Nanobody substitutions against a bacterial B12-binding domain

An arginine on a strand of the target marks this site, with nonpolar loop residues on one side and helices carrying acidic side chains nearby. The target is a bacterial B12-binding domain-containing protein, and the binder is a nanobody. All structures and outcomes here are model predictions, and none comes from an experiment.

Target sequence: MSQERIKVLLAKKKIDVHGRGTKLIARELRDAGMEVVYFRFGVVEEIAEAALQEDVDVVAVSIMTSGQMQVARELIPALKERGMTDVLVIMGGIIPEVDFEPLRELGVHRCFPPGLPGGVVADYIRENVGTATLA

Starting nanobody: QVQLVESGGGSVQAGGSLRLSCAASGVTSAIKDMGWFRQAPGKQREFVAAILIRTGKTYYADSVKGRFTITRDNAKNTMYLQMDSLKPEDTAVYYCNAFVQGPDVPNYYYWGQGTQVTVSS

The two are predicted to dock like this:
């Protein structure tokens, strides 16, 4: 079986009622040939559990209100504890630019500002999946 | 670091054309993609166009497809936005940006200071 189809877990908080960009990104990633699991979480550990169960190549977290730093601080160790050290972790949405470098230091490979087309995200995923490593 | 300087903004009547330039300097070899965003008064900054440096692949917001063209002159490290068939709703401050990434370089977005485009009816 070929492994050229990239699998993405697209995670969004259950309580976040803002859906304006996340469903579009999921559709655009699917149109780009990716398998997308749309996942709504209550606690961050659920993202890591879903990522393991689905054997994903990418974890993408949609941040619409805040909490990006706490998500990263909890998610990256939770992925490592499950042996998922070669997964690409990215974030998109409303993230203050002052947090971009701290998030990279925690293990978030790239943050995407709101409004970027899913094709840009898809090309970034293709360029970086398979070489990403969580330290 | 990377510095971005926009030019080419101004006023034009509806149906007219403008060409924006964004000159990049500094550690330009680390630039992975470049693009244009715009912000009208009282509105959120929105995506306009992007170009991926390695492949030359381009992307456009639906509102500008067929009217705007993004290009890059590699020799000059300059990105352009050709804006044709301009409409009053294109009135905004246009910002160029660059995403920079390297083995020992933080992931960064760099922004220019913006250039005003005003389209009168």
């Amino acid at each position: 079986m070929s492994q050229e189809r990239i699998k993405v877990l697209l995670a969004k908080k259950k309580i976040d009622v803002h859906g304006r960009g996340t469903k579009l990104i999921a559709r655009e990633l699917r149109d780009a040939g990716m398998e997308v699991v749309y996942f709504r979480f209550g606690v961050v550990e659920e993202i890591a559990e879903a990522a393991l169960q689905e054997d994903v190549d990418v974890v993408a977290v949609s941040i619409m209100t805040s909490g990006q730093m706490q998500v990263a601080r909890e998610l990256i160790p939770a992925l490592k504890e499950r042996g998922m050290t070669d997964v690409l972790v990215i974030m998109g949405g409303i993230i203050p630019e002052v947090d971009f470098e701290p998030l990279r230091e925690l293990g978030v490979h790239r943050c995407f500002p709101p409004g970027l087309p899913g094709g840009v995200v898809a090309d970034y995923i293709r360029e970086n999946v398979g070489t990403a490593t969580l330290a | 670091q990377v510095q971005l300087v926009e030019s080419g903004g101004g006023s034009v009547q509806a149906g007219g054309s403008l060409r924006l330039s964004c000159a990049a300097s500094g550690v330009t070899s680390a630039i992975k993609d470049m693009g244009w965003f715009r912000q009208a008064p009282g509105k959120q900054r929105e995506f306009v166009a992007a170009i991926l440096i390695r492949t030359g692949k381009t992307y456009y917001a639906d509102s500008v497809k067929g009217r705007f063209t993004i290009t890059r002159d590699n020799a000059k490290n300059t990105m352009y936005l050709q804006m044709d068939s301009l409409k009053p709703e294109d009135t905004a401050v246009y910002y160029c940006n660059a995403f920079v990434q390297g083995p020992d370089v933080p992931n960064y977005y760099y922004w220019g200071q913006g250039t005003q485009v005003t389209v009168s009816s």

Numbering runs sequentially along each chain, with no antibody scheme. The arginine is target R110. Each design is compared with the parent sequence, the best one so far.

The first design changes Y to M at position 109, in CDR3. The tyrosine packs on target F100 and P113 and hydrogen bonds to target R110 and the C111 backbone. Predicted affinity holds steady. Methionine keeps the packing without the hydrogen bonds, which suggests they are dispensable. The parent stays.

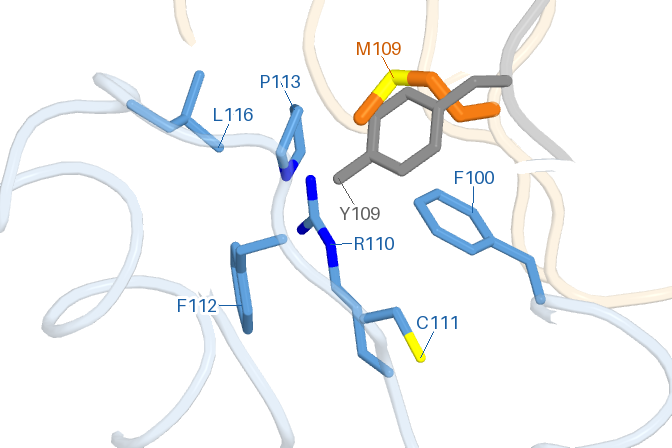
Y to M at position 109 near target F100, R110 and P113, with the old side chain gray, the new one orange and target residues blue. The close-ups each come from a single predicted structure, whose polar contacts are dashed; only those that persist from model to model count as bonds in the text.

Next comes F to D at position 99, a CDR3 residue lying against target R110 and Y124. Predicted affinity falls sharply, and the model cannot place the binder with confidence. Aspartate might pair with an arginine, but it probably cannot replace the broad ring surface.

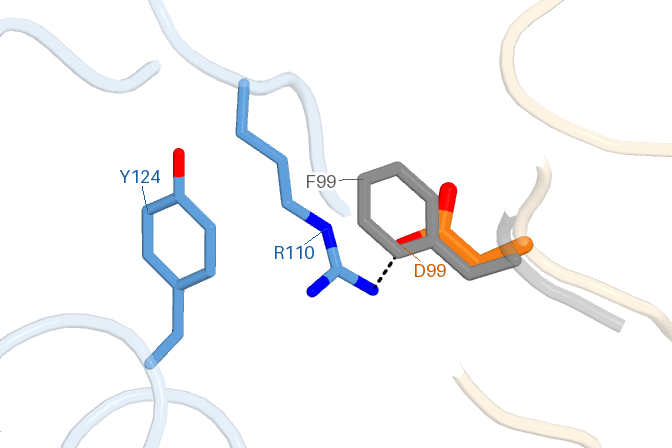
F to D at position 99, with target R110 and Y124.

In CDR2, a design takes Y to V at position 59. The tyrosine covers target P117, G119 and V120, hydrogen bonding to the G119 backbone and to D123. This is expected to be a weaker binder. Valine reaches only P117, and framework residues F47 and W111 lose some packing, so the short side chain seems to loosen the fit.

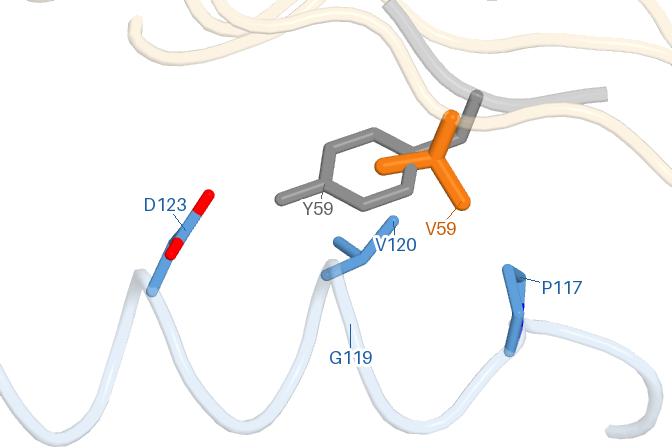
Y to V at position 59, with target P117, G119, V120 and D123.

F to Y at position 99 adds a hydroxyl to the ring resting on target R110 and Y124. Predicted affinity is about the same. Tyrosine packs on both, so the ring appears to be what counts. The parent keeps phenylalanine.

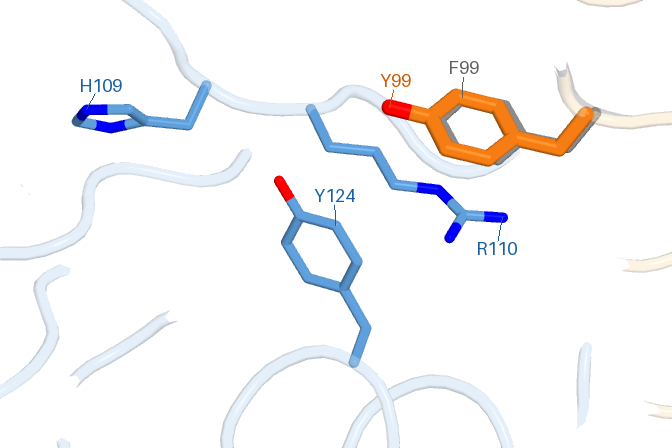
F to Y at position 99, with target H109, R110 and Y124.

Two substitutions come together: Y to T at position 59, replacing the ring over target P117, G119 and V120, and P to R at position 106, where the CDR3 proline touches target E101. The pair is predicted to destabilize the complex severely. Threonine retains P117 and V120 but no hydrogen bonds, arginine only grazes E101, and binder F99 loses its packing on target Y124. This design alone cannot apportion the loss.

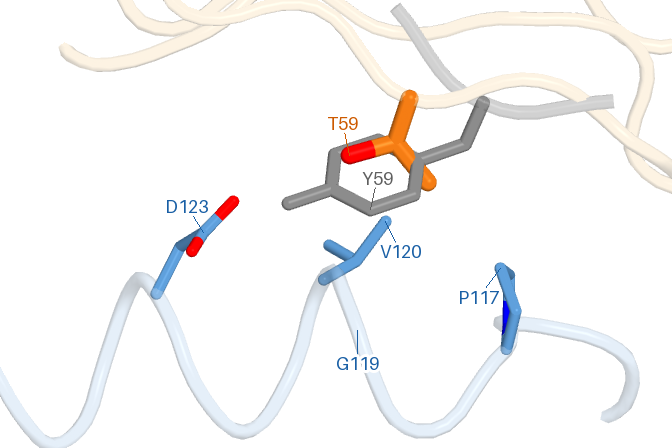
Y to T at position 59, with target P117, G119, V120 and D123.

In CDR1, D to N at position 33 alters a residue that forms a salt bridge with target R110. The result is expected to be a far weaker binder, with no reliable docking. Asparagine is similar in size but neutral, which points to the charge as the essential feature.

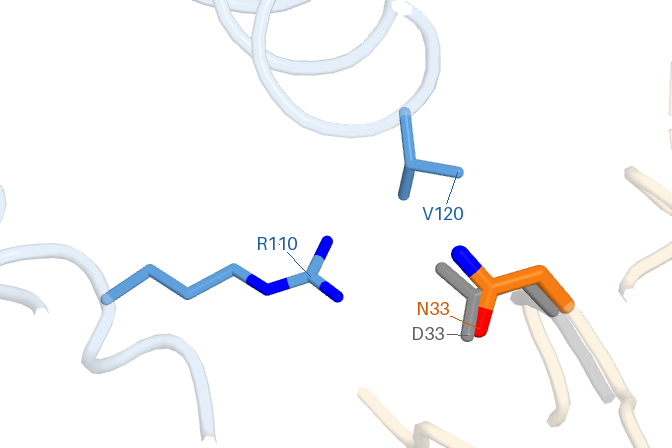
D to N at position 33, with target R110 and V120.

Another design combines P to G at position 106, beside target E101, with Y to W at position 109, which sits among target F100, R110, C111 and P113. Predicted affinity falls. Tryptophan adds packing on L116 and keeps the C111 backbone bond but loses the bond to R110, while glycine makes only glancing contact. A floppier loop or the bulkier ring could be responsible.

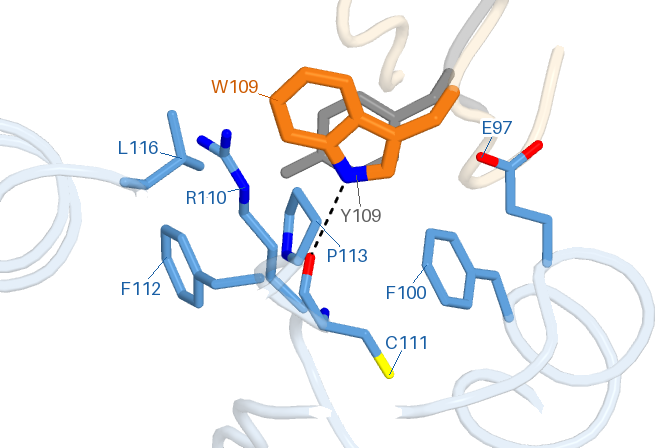
Y to W at position 109, with target F100, R110, C111, P113 and L116.

Y to T at position 59 now appears alone, again removing the tyrosine that spans target P117 to D123. It is predicted to destabilize the complex greatly. Threonine touches P117 and V120 but misses G119 and D123, and binder F47 loses target G115. This substitution is therefore enough for a loss like that of the earlier pair. The contacts do not explain why it fares worse than valine.

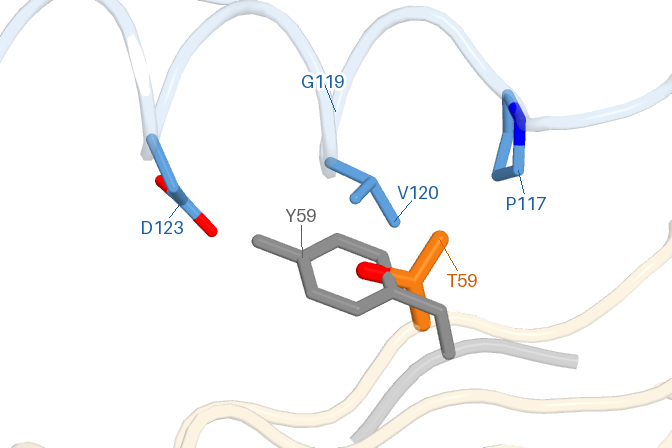
Y to T at position 59, with target P117, G119, V120 and D123.

F to I at position 99 puts a branched aliphatic group in place of the ring against target R110 and Y124. Predicted affinity drops steeply, and no dependable binding pose emerges. Since tyrosine is tolerated while isoleucine and aspartate are not, the position likely needs a flat aromatic face, beyond simple hydrophobicity.

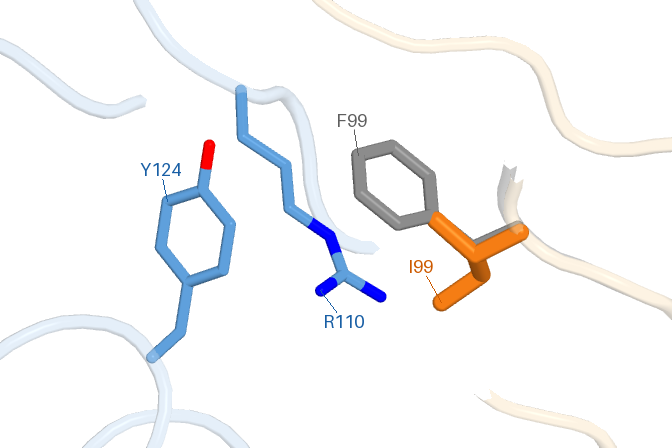
F to I at position 99, laid onto the parent's pose, with target R110 and Y124.

Q to N at position 101 shortens a CDR3 side chain that packs on and hydrogen bonds to target Y124. A weaker binder is expected. Asparagine leaves Y124 and only brushes target R104, and new contacts by binder Y108 and Y109 do not compensate. Glutamine's extra reach probably matters.

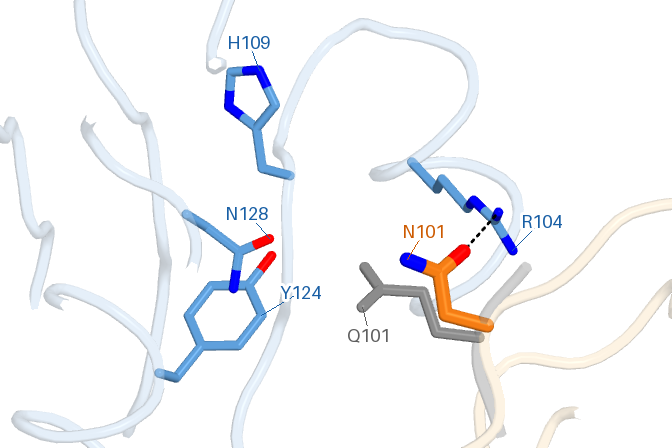
Q to N at position 101, with target R104, H109, Y124 and N128.

The next design has Y to D at position 109, replacing the ring that packs on target F100 and P113 and bonds to R110 and C111. Predicted affinity rises. Aspartate gives up F100 and C111 but keeps P113 and forms a salt bridge with R110. Binder W111 gains packing on P113, and binder Q101 moves its hydrogen bond from target Y124 to N128. Methionine brought no gain here, so charge pairing is the likely benefit. This becomes the parent sequence.

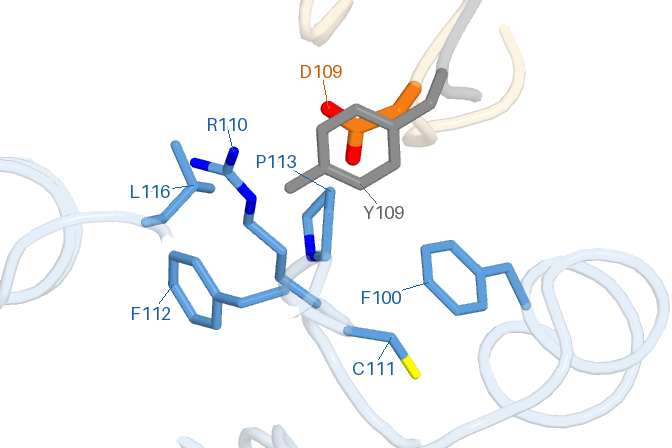
Y to D at position 109, with target F100, R110, C111 and P113.

On this parent, CDR2 receives A to V at position 50, which lightly touches target V120, and Y to V at position 59, which covers target P117, G119 and V120. Predicted affinity falls a long way. Binder V50 adds no real packing, and V59 loses G119. The loss fits the earlier removals of this tyrosine, though position 50 may contribute.

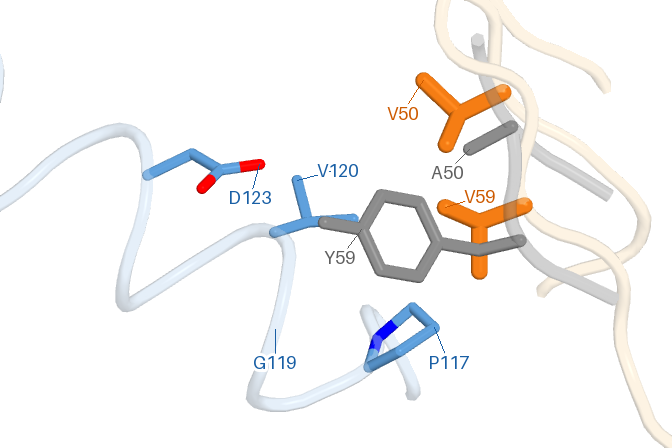
Y to V at position 59 and A to V at position 50, with target P117, G119, V120 and D123.

D to E at position 33 lengthens the acid paired with target R110. The substitution is predicted to stabilize the complex. The salt bridge persists and no new contact accounts for the gain, although a longer side chain may meet the arginine at a better angle. E33 joins D109 in the parent sequence.

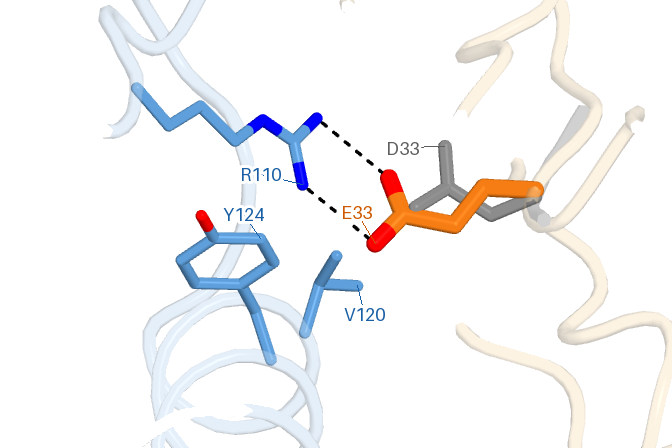
D to E at position 33, with target R110, V120 and Y124.

L to K at position 52 changes a CDR2 residue that packs on target D123. This design is expected to be a weaker binder. Lysine forms a salt bridge with target E127, and binder K57 forms one with D123. However, binder R54 loses its packing on E127, and Y59 loses target P117 and its bond to the G119 backbone. Exposed charge pairs apparently do not repay the disturbed packing.

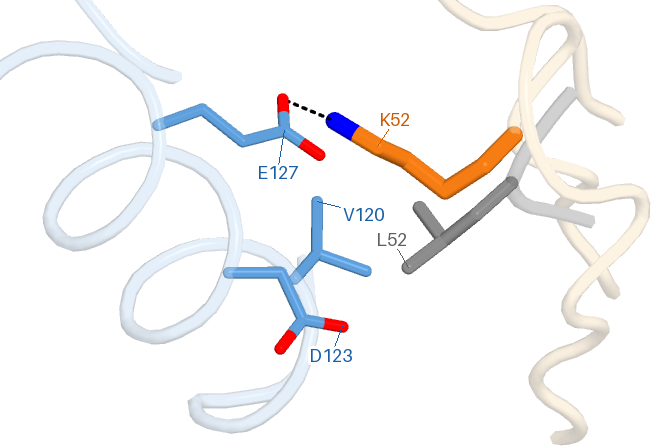
L to K at position 52, with target V120, D123 and E127.

With L to I at position 52, the leucine against target D123 gives way to its isomer. Predicted affinity is essentially unchanged. Isoleucine only skims V120 and D123, suggesting that close contact here matters less than leaving the neighbors undisturbed. Leucine stays.

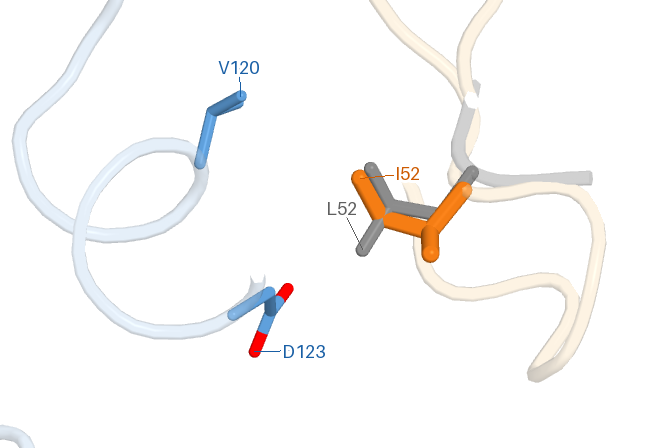
L to I at position 52, with target V120 and D123.

A further design pairs K to S at position 57, a CDR2 residue with no persistent target contact in this parent, with Y to K at position 108, a CDR3 residue that grazes target E101. Predicted affinity goes up. Neither new side chain holds a contact. Elsewhere, binder E33 and L52 gain packing on target V120 and binder R54 gains a salt bridge with D123, while binder R45 loses its bridge to target E97 and Y59 its bond to G119. The benefit seems indirect and cannot be assigned to either substitution. Both are kept.

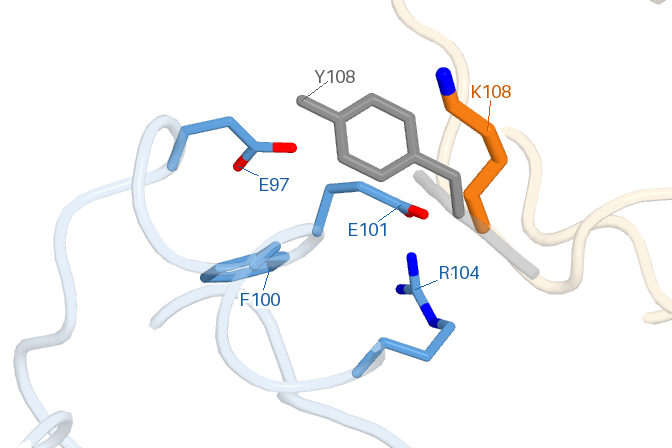
Y to K at position 108, with target E97, F100, E101 and R104.

That design is the best overall. It carries E33, S57, K108 and D109, has a confidently modelled interface, and is expected to be a much stronger binder than the starting nanobody.

Final nanobody: QVQLVESGGGSVQAGGSLRLSCAASGVTSAIKEMGWFRQAPGKQREFVAAILIRTGSTYYADSVKGRFTITRDNAKNTMYLQMDSLKPEDTAVYYCNAFVQGPDVPNKDYWGQGTQVTVSS

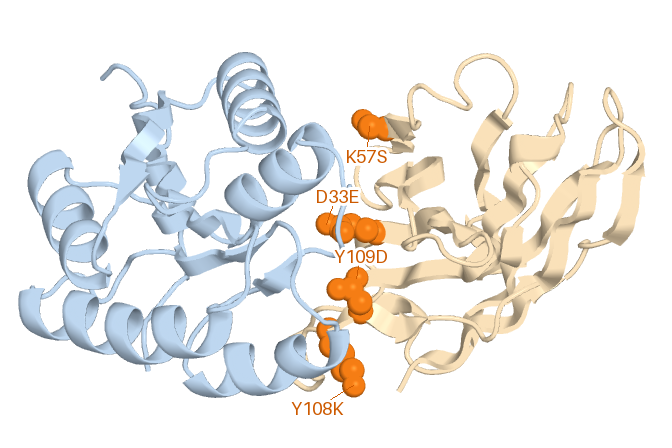
The final complex, with the target pale blue, the binder pale orange and the side chains that differ from the start as orange spheres.

The predictions favor a binder that surrounds target R110 with acids at positions 33 and 109, preferably glutamate at 33, and an aromatic ring at 99 that also meets target Y124. They favor tyrosine at 59 over target P117, G119 and V120, glutamine at 101, and leucine or isoleucine at 52. In the final model, framework F37, F47 and W111 cover the target loop from P113 to P117 and nearby E97, while binder R54 pairs with target D123 and E127, though these positions are not varied. The changes to avoid are neutralizing position 33, removing the ring at 59 or 99, shortening 101, and placing lysine at 52.